Interviewer: The target is FlgD, the basal-body rod modification protein from Symmachiella, or possibly one domain of it.

Target sequence: MDVNTTTSTSAASTATTVESEKTGFAALNADDFMKLLLTQLQNQDPSEPTSNEELLNQLSSMQSLASSIELGDTLKDIVSNQQLTDGAAFLGSYVTGDNDQNVAVDGVVDRVVMREGSAYLGIGEQEIPVRNVTQVNALFAQ

Starting binder, 84 residues: PPPSIEFRLPRSASPRERRRALRMARRPVRELRRRGIPVNARIARAADVPGAAAADDPDDEVILIRIGDPDPGPDLFPGDLDAQ

Predicted structure:
């Protein structure tokens, strides 16, 4: 019953990642990202709407107080939780993707590594960013 | 090998960034334990964690979450919902 919102994982991560904007990423569009996130939370109709509504009300009040640092931390937590969730879904799966040197890497994901809010998949001694995954195959456990 | 989740904190990380990483790490530990999966969470040095990237500073802190690890050692989050 906390900030672990499934809606935030699916909508915010997809919208931010699909943009493919290299210059001026989500940071330059913080207001737009906030609007998208709030819209997704308001569209949410979970059994526990109180925690989401309270969060939205508190965020609105804090915006009037101009405490942008605390608001920024909250938004980073939500985005980073989506990255962690996406990465964790790959644990134990066989994946293919490019590392940061654009070299193809494939193998079974044995760990998720969070670096500055971004998720990487550990495959043996190598890491690939979760965003660089091009194929996922479930392993047959025999 | 058992899978893990690692939150790597550069030496330049602020106390706020460190607190954020701890909040982020608590959730997967809590969720895995709710599913009956043993989990150990501890703070380690990057030099002591296998699979460190060549660019990692060996003195960086790592919040290391080992999934399915039977090791009963010290646990960063002993008060989470592991008693269910």
């Amino acid at each position: 019953m906390d900030v672990n919102t499934t809606t935030s994982t699916s909508a915010a991560s997809t919208a931010t990642t699909v943009e493919s904007e290299k210059t001026g990423f989500a940071a330059l569009n913080a207001d737009d990202f906030m609007k998208l996130l709030l819209t997704q939370l308001q569209n949410q109709d979970p059994s526990e709407p109180t925690s989401n509504e309270e969060l939205l009300n508190q965020l609105s009040s804090m915006q009037s107080l101009a405490s942008s640092i605390e608001l920024g931390d909250t938004l980073k937590d939500i985005v980073s939780n989506q990255q962690l969730t996406d990465g964790a879904a790959f644990l134990g799966s066989y994946v293919t993707g490019d590392n940061d040197q654009n070299v193809a890497v494939d193998g079974v994901v044995d760990r998720v590594v969070m670096r500055e809010g971004s998720a990487y998949l550990g495959i043996g001694e190598q890491e690939i960013p979760v965003r660089n995954v091009t194929q996922v195959n479930a392993l047959f456990a025999q | 090998p058992p899978p893990s989740i690692e939150f790597r904190l550069p030496r330049s990380a602020s106390p706020r960034e460190r607190r954020r990483a701890l909040r982020m790490a608590r959730r997967p530990v809590r969720e895995l334990r709710r599913r009956g999966i043993p989990v150990n969470a501890r703070i380690a040095r990057a030099a002591d964690v296998p699979g460190a990237a060549a660019a990692d500073d060996p003195d960086d802190e790592v919040i290391l979450i080992r999934i399915g690890d039977p090791d009963p050692g010290p646990d960063l989050f002993p008060g989470d919902l592991d008693a269910q």

Nothing discussed here has been made or tested in a laboratory; the structures and the binding effects alike are computer predictions.

The first design carries two substitutions in the binder, serine 4 to lysine and glutamate 6 to lysine. If it were made, would it lose grip on the target?

Designer: Yes, its grip is predicted to loosen, and by a lot, so the starting binder remains the working design. Both residues sit on the binder's first strand. Ser4 pairs backbone to backbone with the target's Asp110 and Val112. Glu6 pairs with Val112 and Met114, rests against Val113 and forms a salt bridge with Arg111. With both lysines, the model finds no placement it trusts. A likely factor is charge: Lys6 would set a positive group near the target's Arg111. The two effects can't be separated.

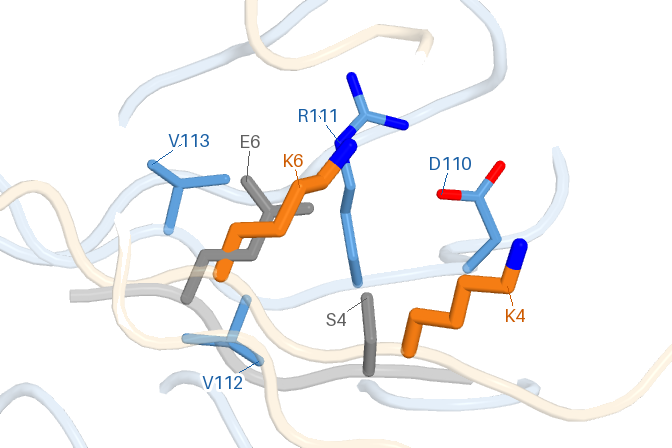
Serine 4 to lysine and glutamate 6 to lysine near target residues Asp110, Arg111, Val112 and Val113, with old side chains gray, new ones orange and the target's residues blue. Dashes in these pictures mark polar contacts in a single prediction; some don't hold up in repeat predictions, and the text doesn't count them.

Interviewer: Next come three binder substitutions: isoleucine 5 to threonine, glutamate 6 to alanine and arginine 27 to asparagine. Is this design likely to gain or lose affinity?

Designer: Likely to lose affinity, with a large predicted drop; the working design stands. Ile5, on the first strand, lies against the target's Leu84 and Val112, while Arg27, on the first helix, only grazes Asn81. Again no reliable pose emerges. Threonine is smaller and more polar than isoleucine, which probably suits those greasy neighbors less, though alanine 6 also gives up the charge facing Arg111.

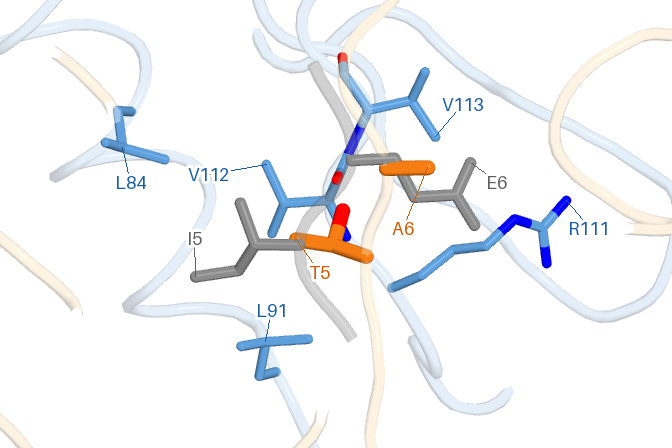
Isoleucine 5 to threonine and glutamate 6 to alanine beside target residues Leu84, Leu91, Arg111, Val112 and Val113.

Interviewer: What happens to binding when the binder carries proline 3 to valine, glutamate 6 to lysine and proline 10 to isoleucine?

Designer: Binding probably deteriorates, again by a wide margin, and nothing is carried forward. In the working design, Pro3 lightly touches the target's Leu91 and Asp110, and Pro10 lightly touches Glu116; both are in loops. Only Glu6 has substantial contacts to lose. The pose is again unreliable, and lysine's positive charge near Arg111 is the plausible suspect, not a proven one.

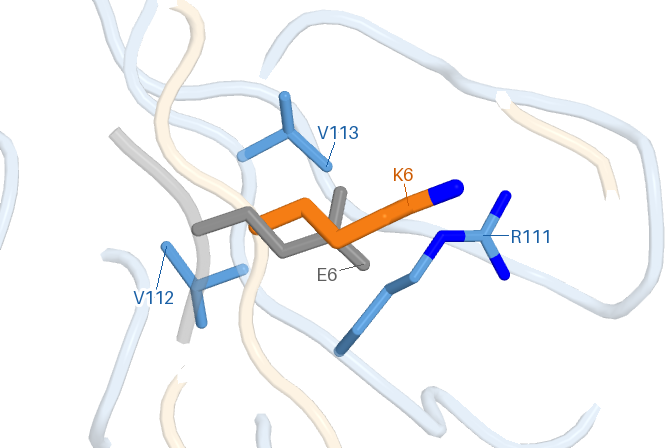
Glutamate 6 to lysine near target residues Arg111, Val112 and Val113.

Interviewer: Now arginine 20 to isoleucine, together with isoleucine 67 to proline. Would that binder lose grip on the target?

Designer: Yes, a much looser grip is predicted, so the working design is unchanged. Arg20, on the first helix, forms a salt bridge with the target's Asp77, although Lys76 is an unfriendly positive neighbor. Ile67, on the third strand, just brushes Leu91. No dependable pose is found. Isoleucine has no charge to offer Asp77, which may matter, but the proline could be responsible instead.

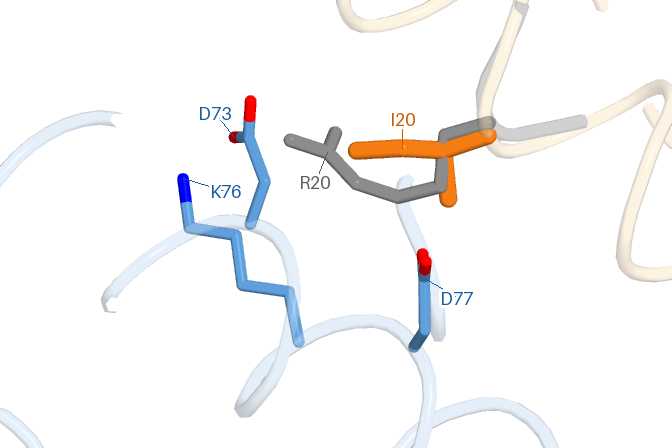
Arginine 20 to isoleucine near target residues Asp73, Lys76 and Asp77.

Interviewer: The following design has methionine 24 to histidine, arginine 27 to threonine and alanine 53 to glutamine. Likely to gain or lose affinity?

Designer: Likely neither; affinity is predicted to hold about level, and the working design is kept. On the first helix, Met24 lies against the target's Asp77, Ser80 and Asn81, whereas His24 only grazes Asn81. Thr27 lightly meets Ile78 instead of Asn81. In a loop, Ala53 had little contact, but Gln53's side chain hydrogen-bonds to the backbone of Glu125 and rests on Glu127. The pose shifts, and Gly51's backbone loses its hydrogen bond to Arg111. Perhaps the gains at 53 offset the losses.

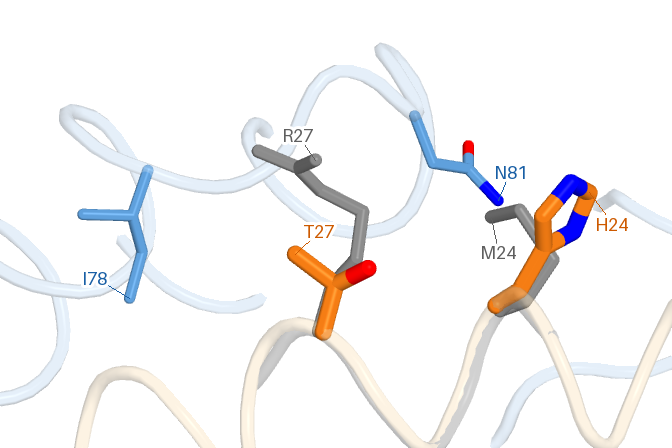
Methionine 24 to histidine and arginine 27 to threonine near target residues Ile78 and Asn81.

Interviewer: What happens to binding with arginine 20 to leucine and arginine 23 to alanine?

Designer: Binding probably deteriorates, and the predicted loss is large; the working design remains. Both arginines, on the first helix, form salt bridges with the target's Asp77. Their replacements keep no steady contact, the pose moves, and Met24 loses its packing on Ser80. Removing two positive charges that face an aspartate is a reasonable explanation, but the design doesn't show which arginine counts more.

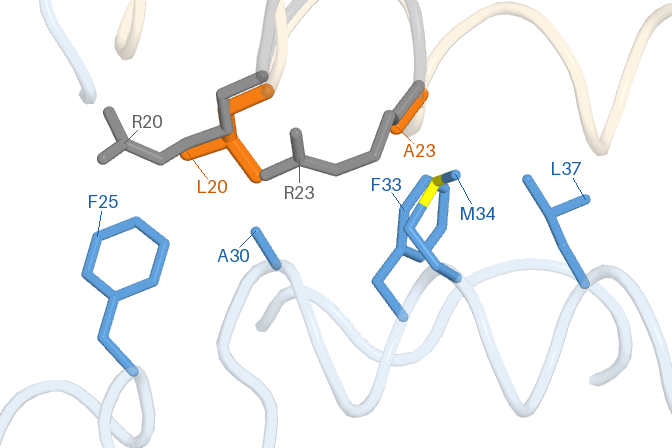
Arginine 20 to leucine and arginine 23 to alanine, with target residues Phe25, Ala30, Phe33, Met34 and Leu37.

Interviewer: Phenylalanine 7 to leucine comes next, with alanine 53 to glutamate. If made, would this design lose its hold?

Designer: Yes, its grip is predicted to loosen, plainly but not drastically, and neither substitution is kept. Phe7, on the first strand, packs against the target's Leu84 and Met114. Leu7 keeps Met114 but loses Leu84, probably because it is smaller and has no aromatic ring. Glu53 makes only light contact with Arg115 and Glu127, so its share is unclear.

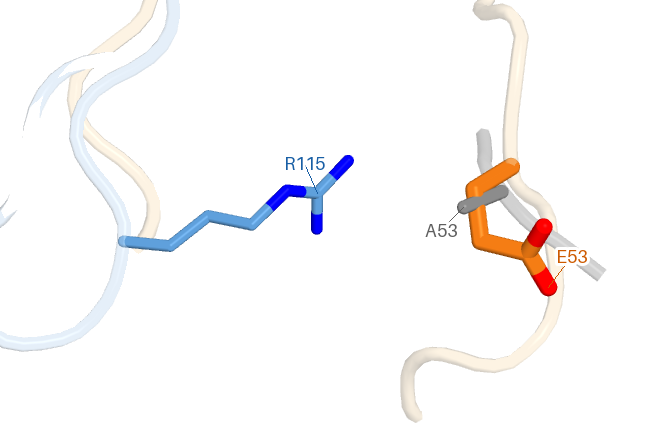
Alanine 53 to glutamate near target residue Arg115.

Interviewer: And arginine 8 to phenylalanine with aspartate 56 to glutamine: a gain or a loss of affinity?

Designer: Likely a loss, and a large one by prediction; the working design holds its place. On the first strand, Arg8 packs on the target's Val113 and Arg115, despite sharing a positive charge with Arg115, and its backbone pairs with Met114. Phe8 keeps the pairing and Arg115 but gives up Val113. In a loop, Asp56 loses its salt bridge with Arg115, since glutamine is neutral. The contacts don't say which change costs more.

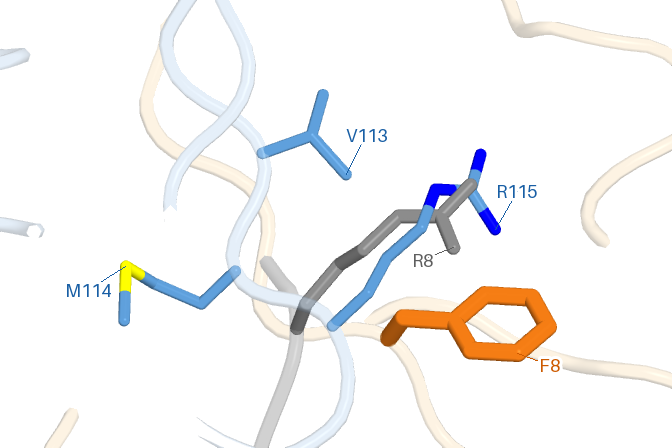
Arginine 8 to phenylalanine near target residues Val113, Met114 and Arg115.

Interviewer: What does phenylalanine 7 to histidine do to binding, alongside arginine 23 to lysine?

Designer: Binding probably gets much worse, so the working design carries on unaltered. His7 still touches the target's Met114 but no longer Leu84. Lys23 preserves the salt bridge with Asp77. That points toward position 7, where histidine is more polar than phenylalanine, though the pose also shifts and the pair was never split.

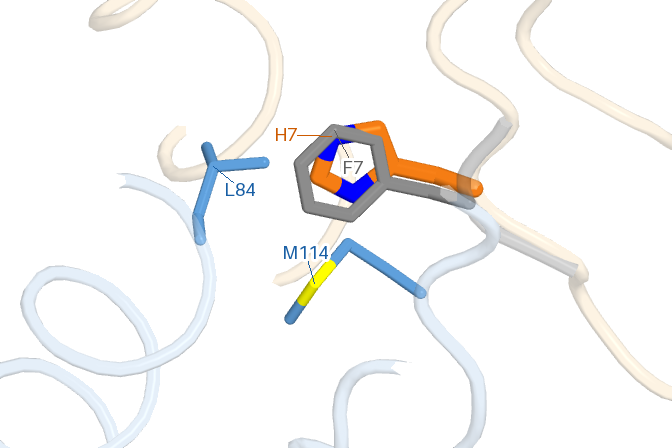
Phenylalanine 7 to histidine near target residues Leu84 and Met114.

Interviewer: The next three are arginine 8 to isoleucine, proline 15 to arginine and glycine 51 to asparagine. Would the binder lose grip?

Designer: No, its grip is predicted to tighten clearly, and all three substitutions enter the working design. Ile8 keeps its packing on the target's Val113 and Arg115 and its backbone pairing with Met114, but without a positive charge beside Arg115. That relief may help. In a loop, Asn51 packs on Arg111 where Gly51 had offered a backbone hydrogen bond. Arg15, on the first helix, makes no steady contact. The pose shifts: Ala54's backbone gains a hydrogen bond to Arg115, while Asp56 loses its salt bridge there. No single substitution can claim the gain.

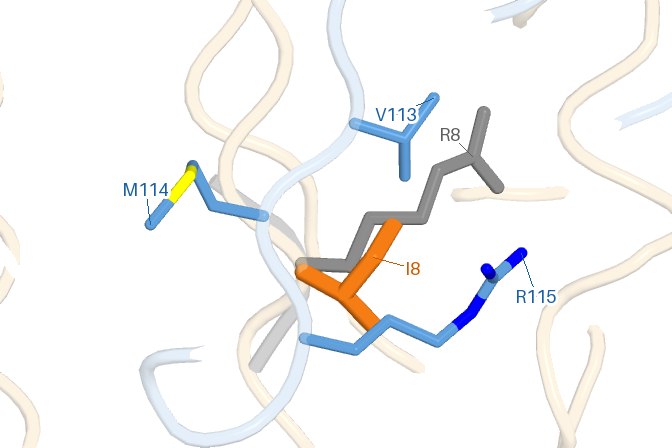
Arginine 8 to isoleucine near target residues Val113, Met114 and Arg115.

Interviewer: From that binder, consider phenylalanine 7 to serine and isoleucine 8 to glutamine. Likely to gain or lose affinity?

Designer: Likely to lose a great deal, according to the predictions, so both are dropped. Phe7's contacts with the target's Leu84 and Met114 vanish, as do Ile8's with Val113, Arg115 and Met114. The binder lands in a different pose. Two polar side chains replacing two greasy ones probably weaken this strand's hold, but their shares can't be told apart.

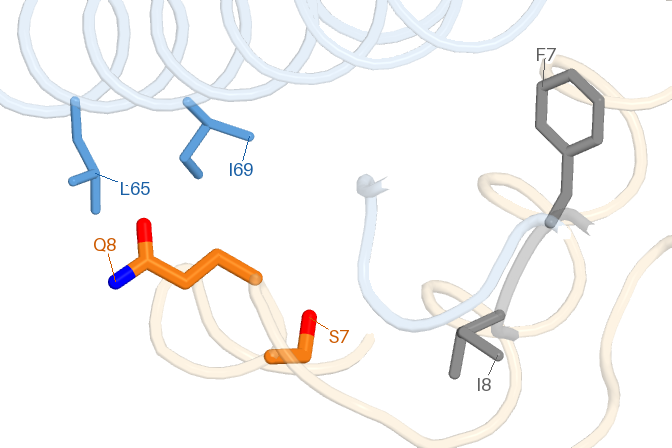
Phenylalanine 7 to serine and isoleucine 8 to glutamine, with target residues Leu65 and Ile69.

Interviewer: What happens with phenylalanine 7 to aspartate, isoleucine 8 to valine and arginine 20 to histidine?

Designer: Binding probably deteriorates badly; the working design stays. Positions 7 and 8 lose their steady contacts as the pose changes. Arg20 had salt bridges with the target's Asp73 and Asp77, while His20 only grazes Asp77 and Asn81. A negative charge at 7 is a poor match for Leu84 and Met114, which may explain much of this. Valine is still greasy, so this design doesn't condemn it.

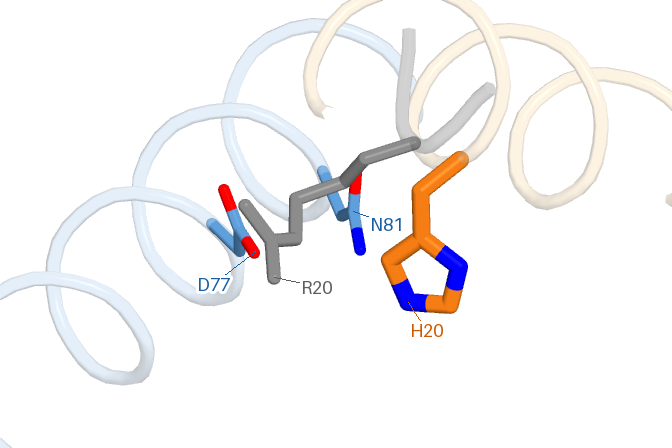
Arginine 20 to histidine near target residues Asp77 and Asn81.

Interviewer: Now isoleucine 5 to threonine, phenylalanine 7 to tyrosine and glutamate 17 to valine. Does the grip loosen?

Designer: Yes, it is predicted to loosen severely, and none of the three is retained. Ile5 packs on the target's Val112, and Phe7 on Leu84 and Met114; Glu17, on the first helix, has no steady contact. No trustworthy pose appears, so the new contacts can't be read. Both strand substitutions add polarity near greasy residues, a plausible but unseparated cause.

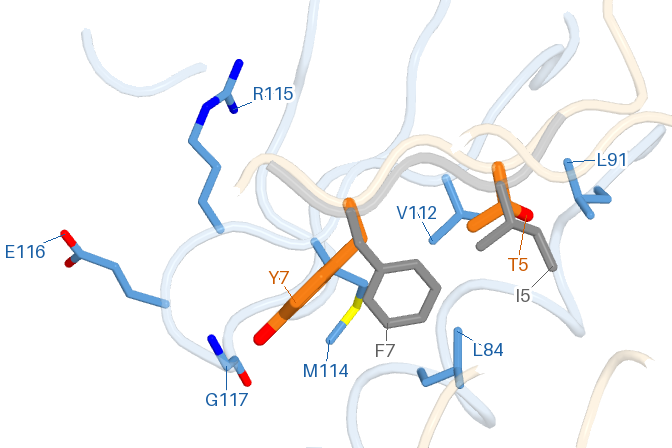
Isoleucine 5 to threonine and phenylalanine 7 to tyrosine near target residues Leu84, Leu91, Val112, Met114, Arg115, Glu116 and Gly117.

Interviewer: Tyrosine at 7 appears again, this time with alanine 55 to methionine. A gain or a loss?

Designer: Likely a loss of affinity, a plain one by prediction, and the working design is retained. Tyr7 keeps the target's Met114 but loses Leu84, perhaps because its hydroxyl is less at home there. Met55, in a loop, makes no steady contact. As the pose shifts, Asp56 regains its salt bridge with Arg115, but Ile5 loses Val112, Arg20 loses Asp73, and Ala54's backbone loses Arg115.

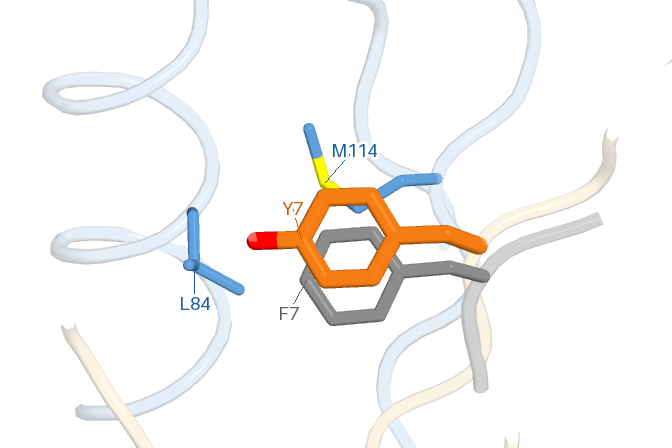
Phenylalanine 7 to tyrosine near target residues Leu84 and Met114.

Interviewer: What becomes of binding with isoleucine 5 to phenylalanine, isoleucine 8 to glutamine and arginine 23 to glycine?

Designer: It probably deteriorates heavily, leaving the working design as it was. The model gives no confident placement. Before the change, Ile5 packs on the target's Val112, Ile8 on Val113 and Arg115, and Arg23 merely grazes Asp77. Polar glutamine is a likely liability at 8, but phenylalanine's extra size at 5 could also contribute.

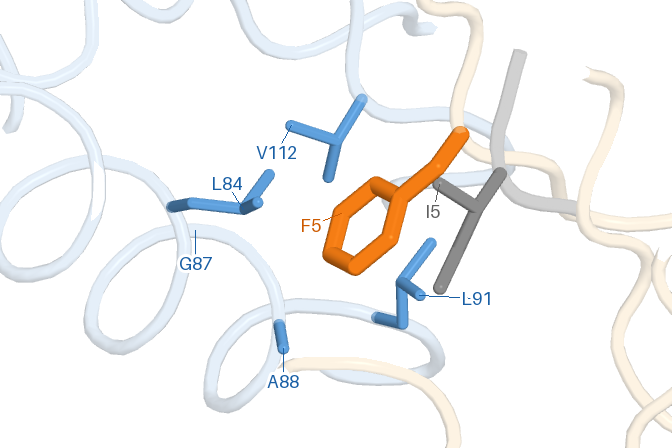
Isoleucine 5 to phenylalanine near target residues Leu84, Gly87, Ala88, Leu91 and Val112.

Interviewer: Next, serine 4 to leucine, glutamate 6 to arginine and asparagine 51 to glycine. Would this one lose grip?

Designer: Yes, by a large predicted margin, so these substitutions go no further. Leu4 packs on the target's Arg111 but keeps only the Val112 backbone pairing, not Asp110. Arg6 retains its backbone pairing and Val113, yet puts like charge beside Arg111, a probable penalty. Gly51 barely meets Arg111. New contacts from Pro3 to Leu91 and Asp56 to Arg115 evidently don't compensate.

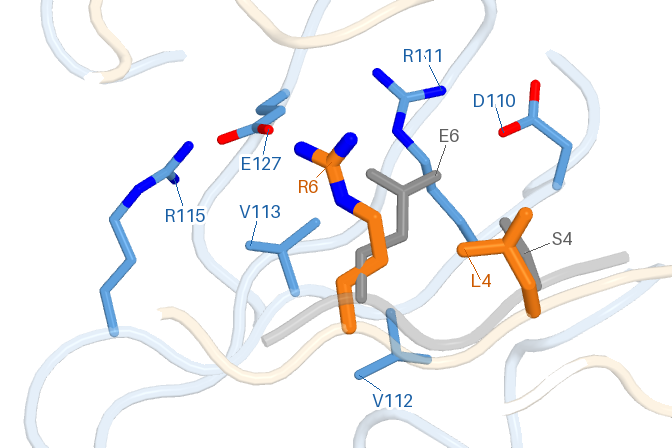
Serine 4 to leucine and glutamate 6 to arginine near target residues Asp110, Arg111, Val112, Val113, Arg115 and Glu127.

Interviewer: And glutamate 6 to leucine with leucine 32 to tyrosine: is affinity likely to rise or fall?

Designer: Likely to rise, clearly, in the predictions, and both substitutions join the working design. Leu6 keeps the backbone pairing with the target's Val112 and Met114 and trades Val113 for packing on Arg111. It offers bulk without a positive charge, which may be why it fares better than lysine, arginine or alanine did. Tyr32, on the first helix, lightly touches Ala88 and Leu91, so a small contribution can't be excluded.

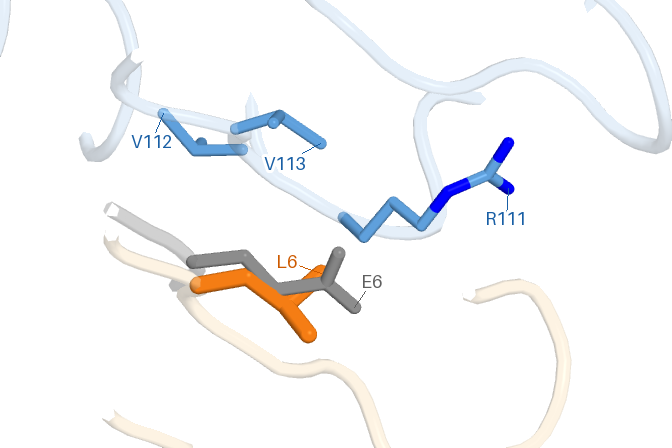
Glutamate 6 to leucine near target residues Arg111, Val112 and Val113.

Interviewer: Which design finishes as the best overall?

Designer: This last one, predicted to bind better than the starting binder. It carries leucine 6, isoleucine 8, arginine 15, tyrosine 32 and asparagine 51.

Final sequence: PPPSILFILPRSASRRERRRALRMARRPVREYRRRGIPVNARIARAADVPNAAAADDPDDEVILIRIGDPDPGPDLFPGDLDAQ

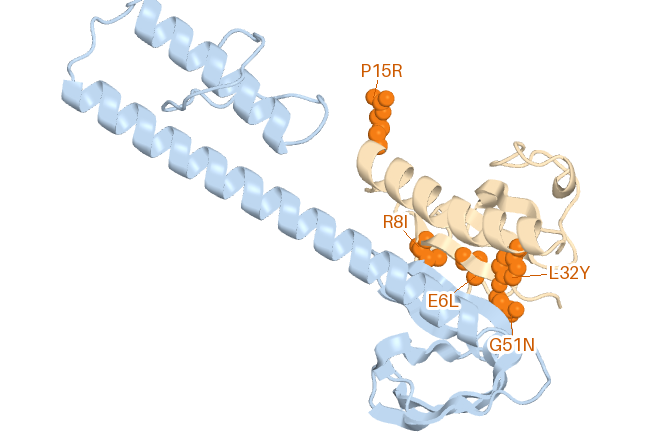
The whole final complex, target pale blue and binder pale orange, with side chains that differ from the start as orange spheres.

Interviewer: So what does this target want from a binder?

Designer: The predictions favor a first strand that pairs its backbone with the target's Asp110, Val112 and Met114 through positions 4, 6 and 8. Serine 4 is best left alone; lysine and leucine both appear only in losing designs. Position 5 favors isoleucine, against Leu91 and Val112, over threonine or phenylalanine. Position 7 favors phenylalanine, against Leu84 and Met114: every replacement tried there accompanies a loss. Positions 6 and 8 favor greasy, uncharged side chains, leucine and isoleucine, near Arg111 and Arg115. Avoid positive charge at 6 and glutamine at 8.

On the first helix, keep arginine 20 for Asp77; arginine 16 also bridges to Asp73 in the final model. Met24 and Pro28 add packing around Leu84, though histidine at 24 came out level in company. In the loop, asparagine 51 looks favorable beside Arg111, while the Asp56 salt bridge seems dispensable, since the design that gained at 8 and 51 lost it. Most substitutions were tested in groups, so these are leanings, not rules.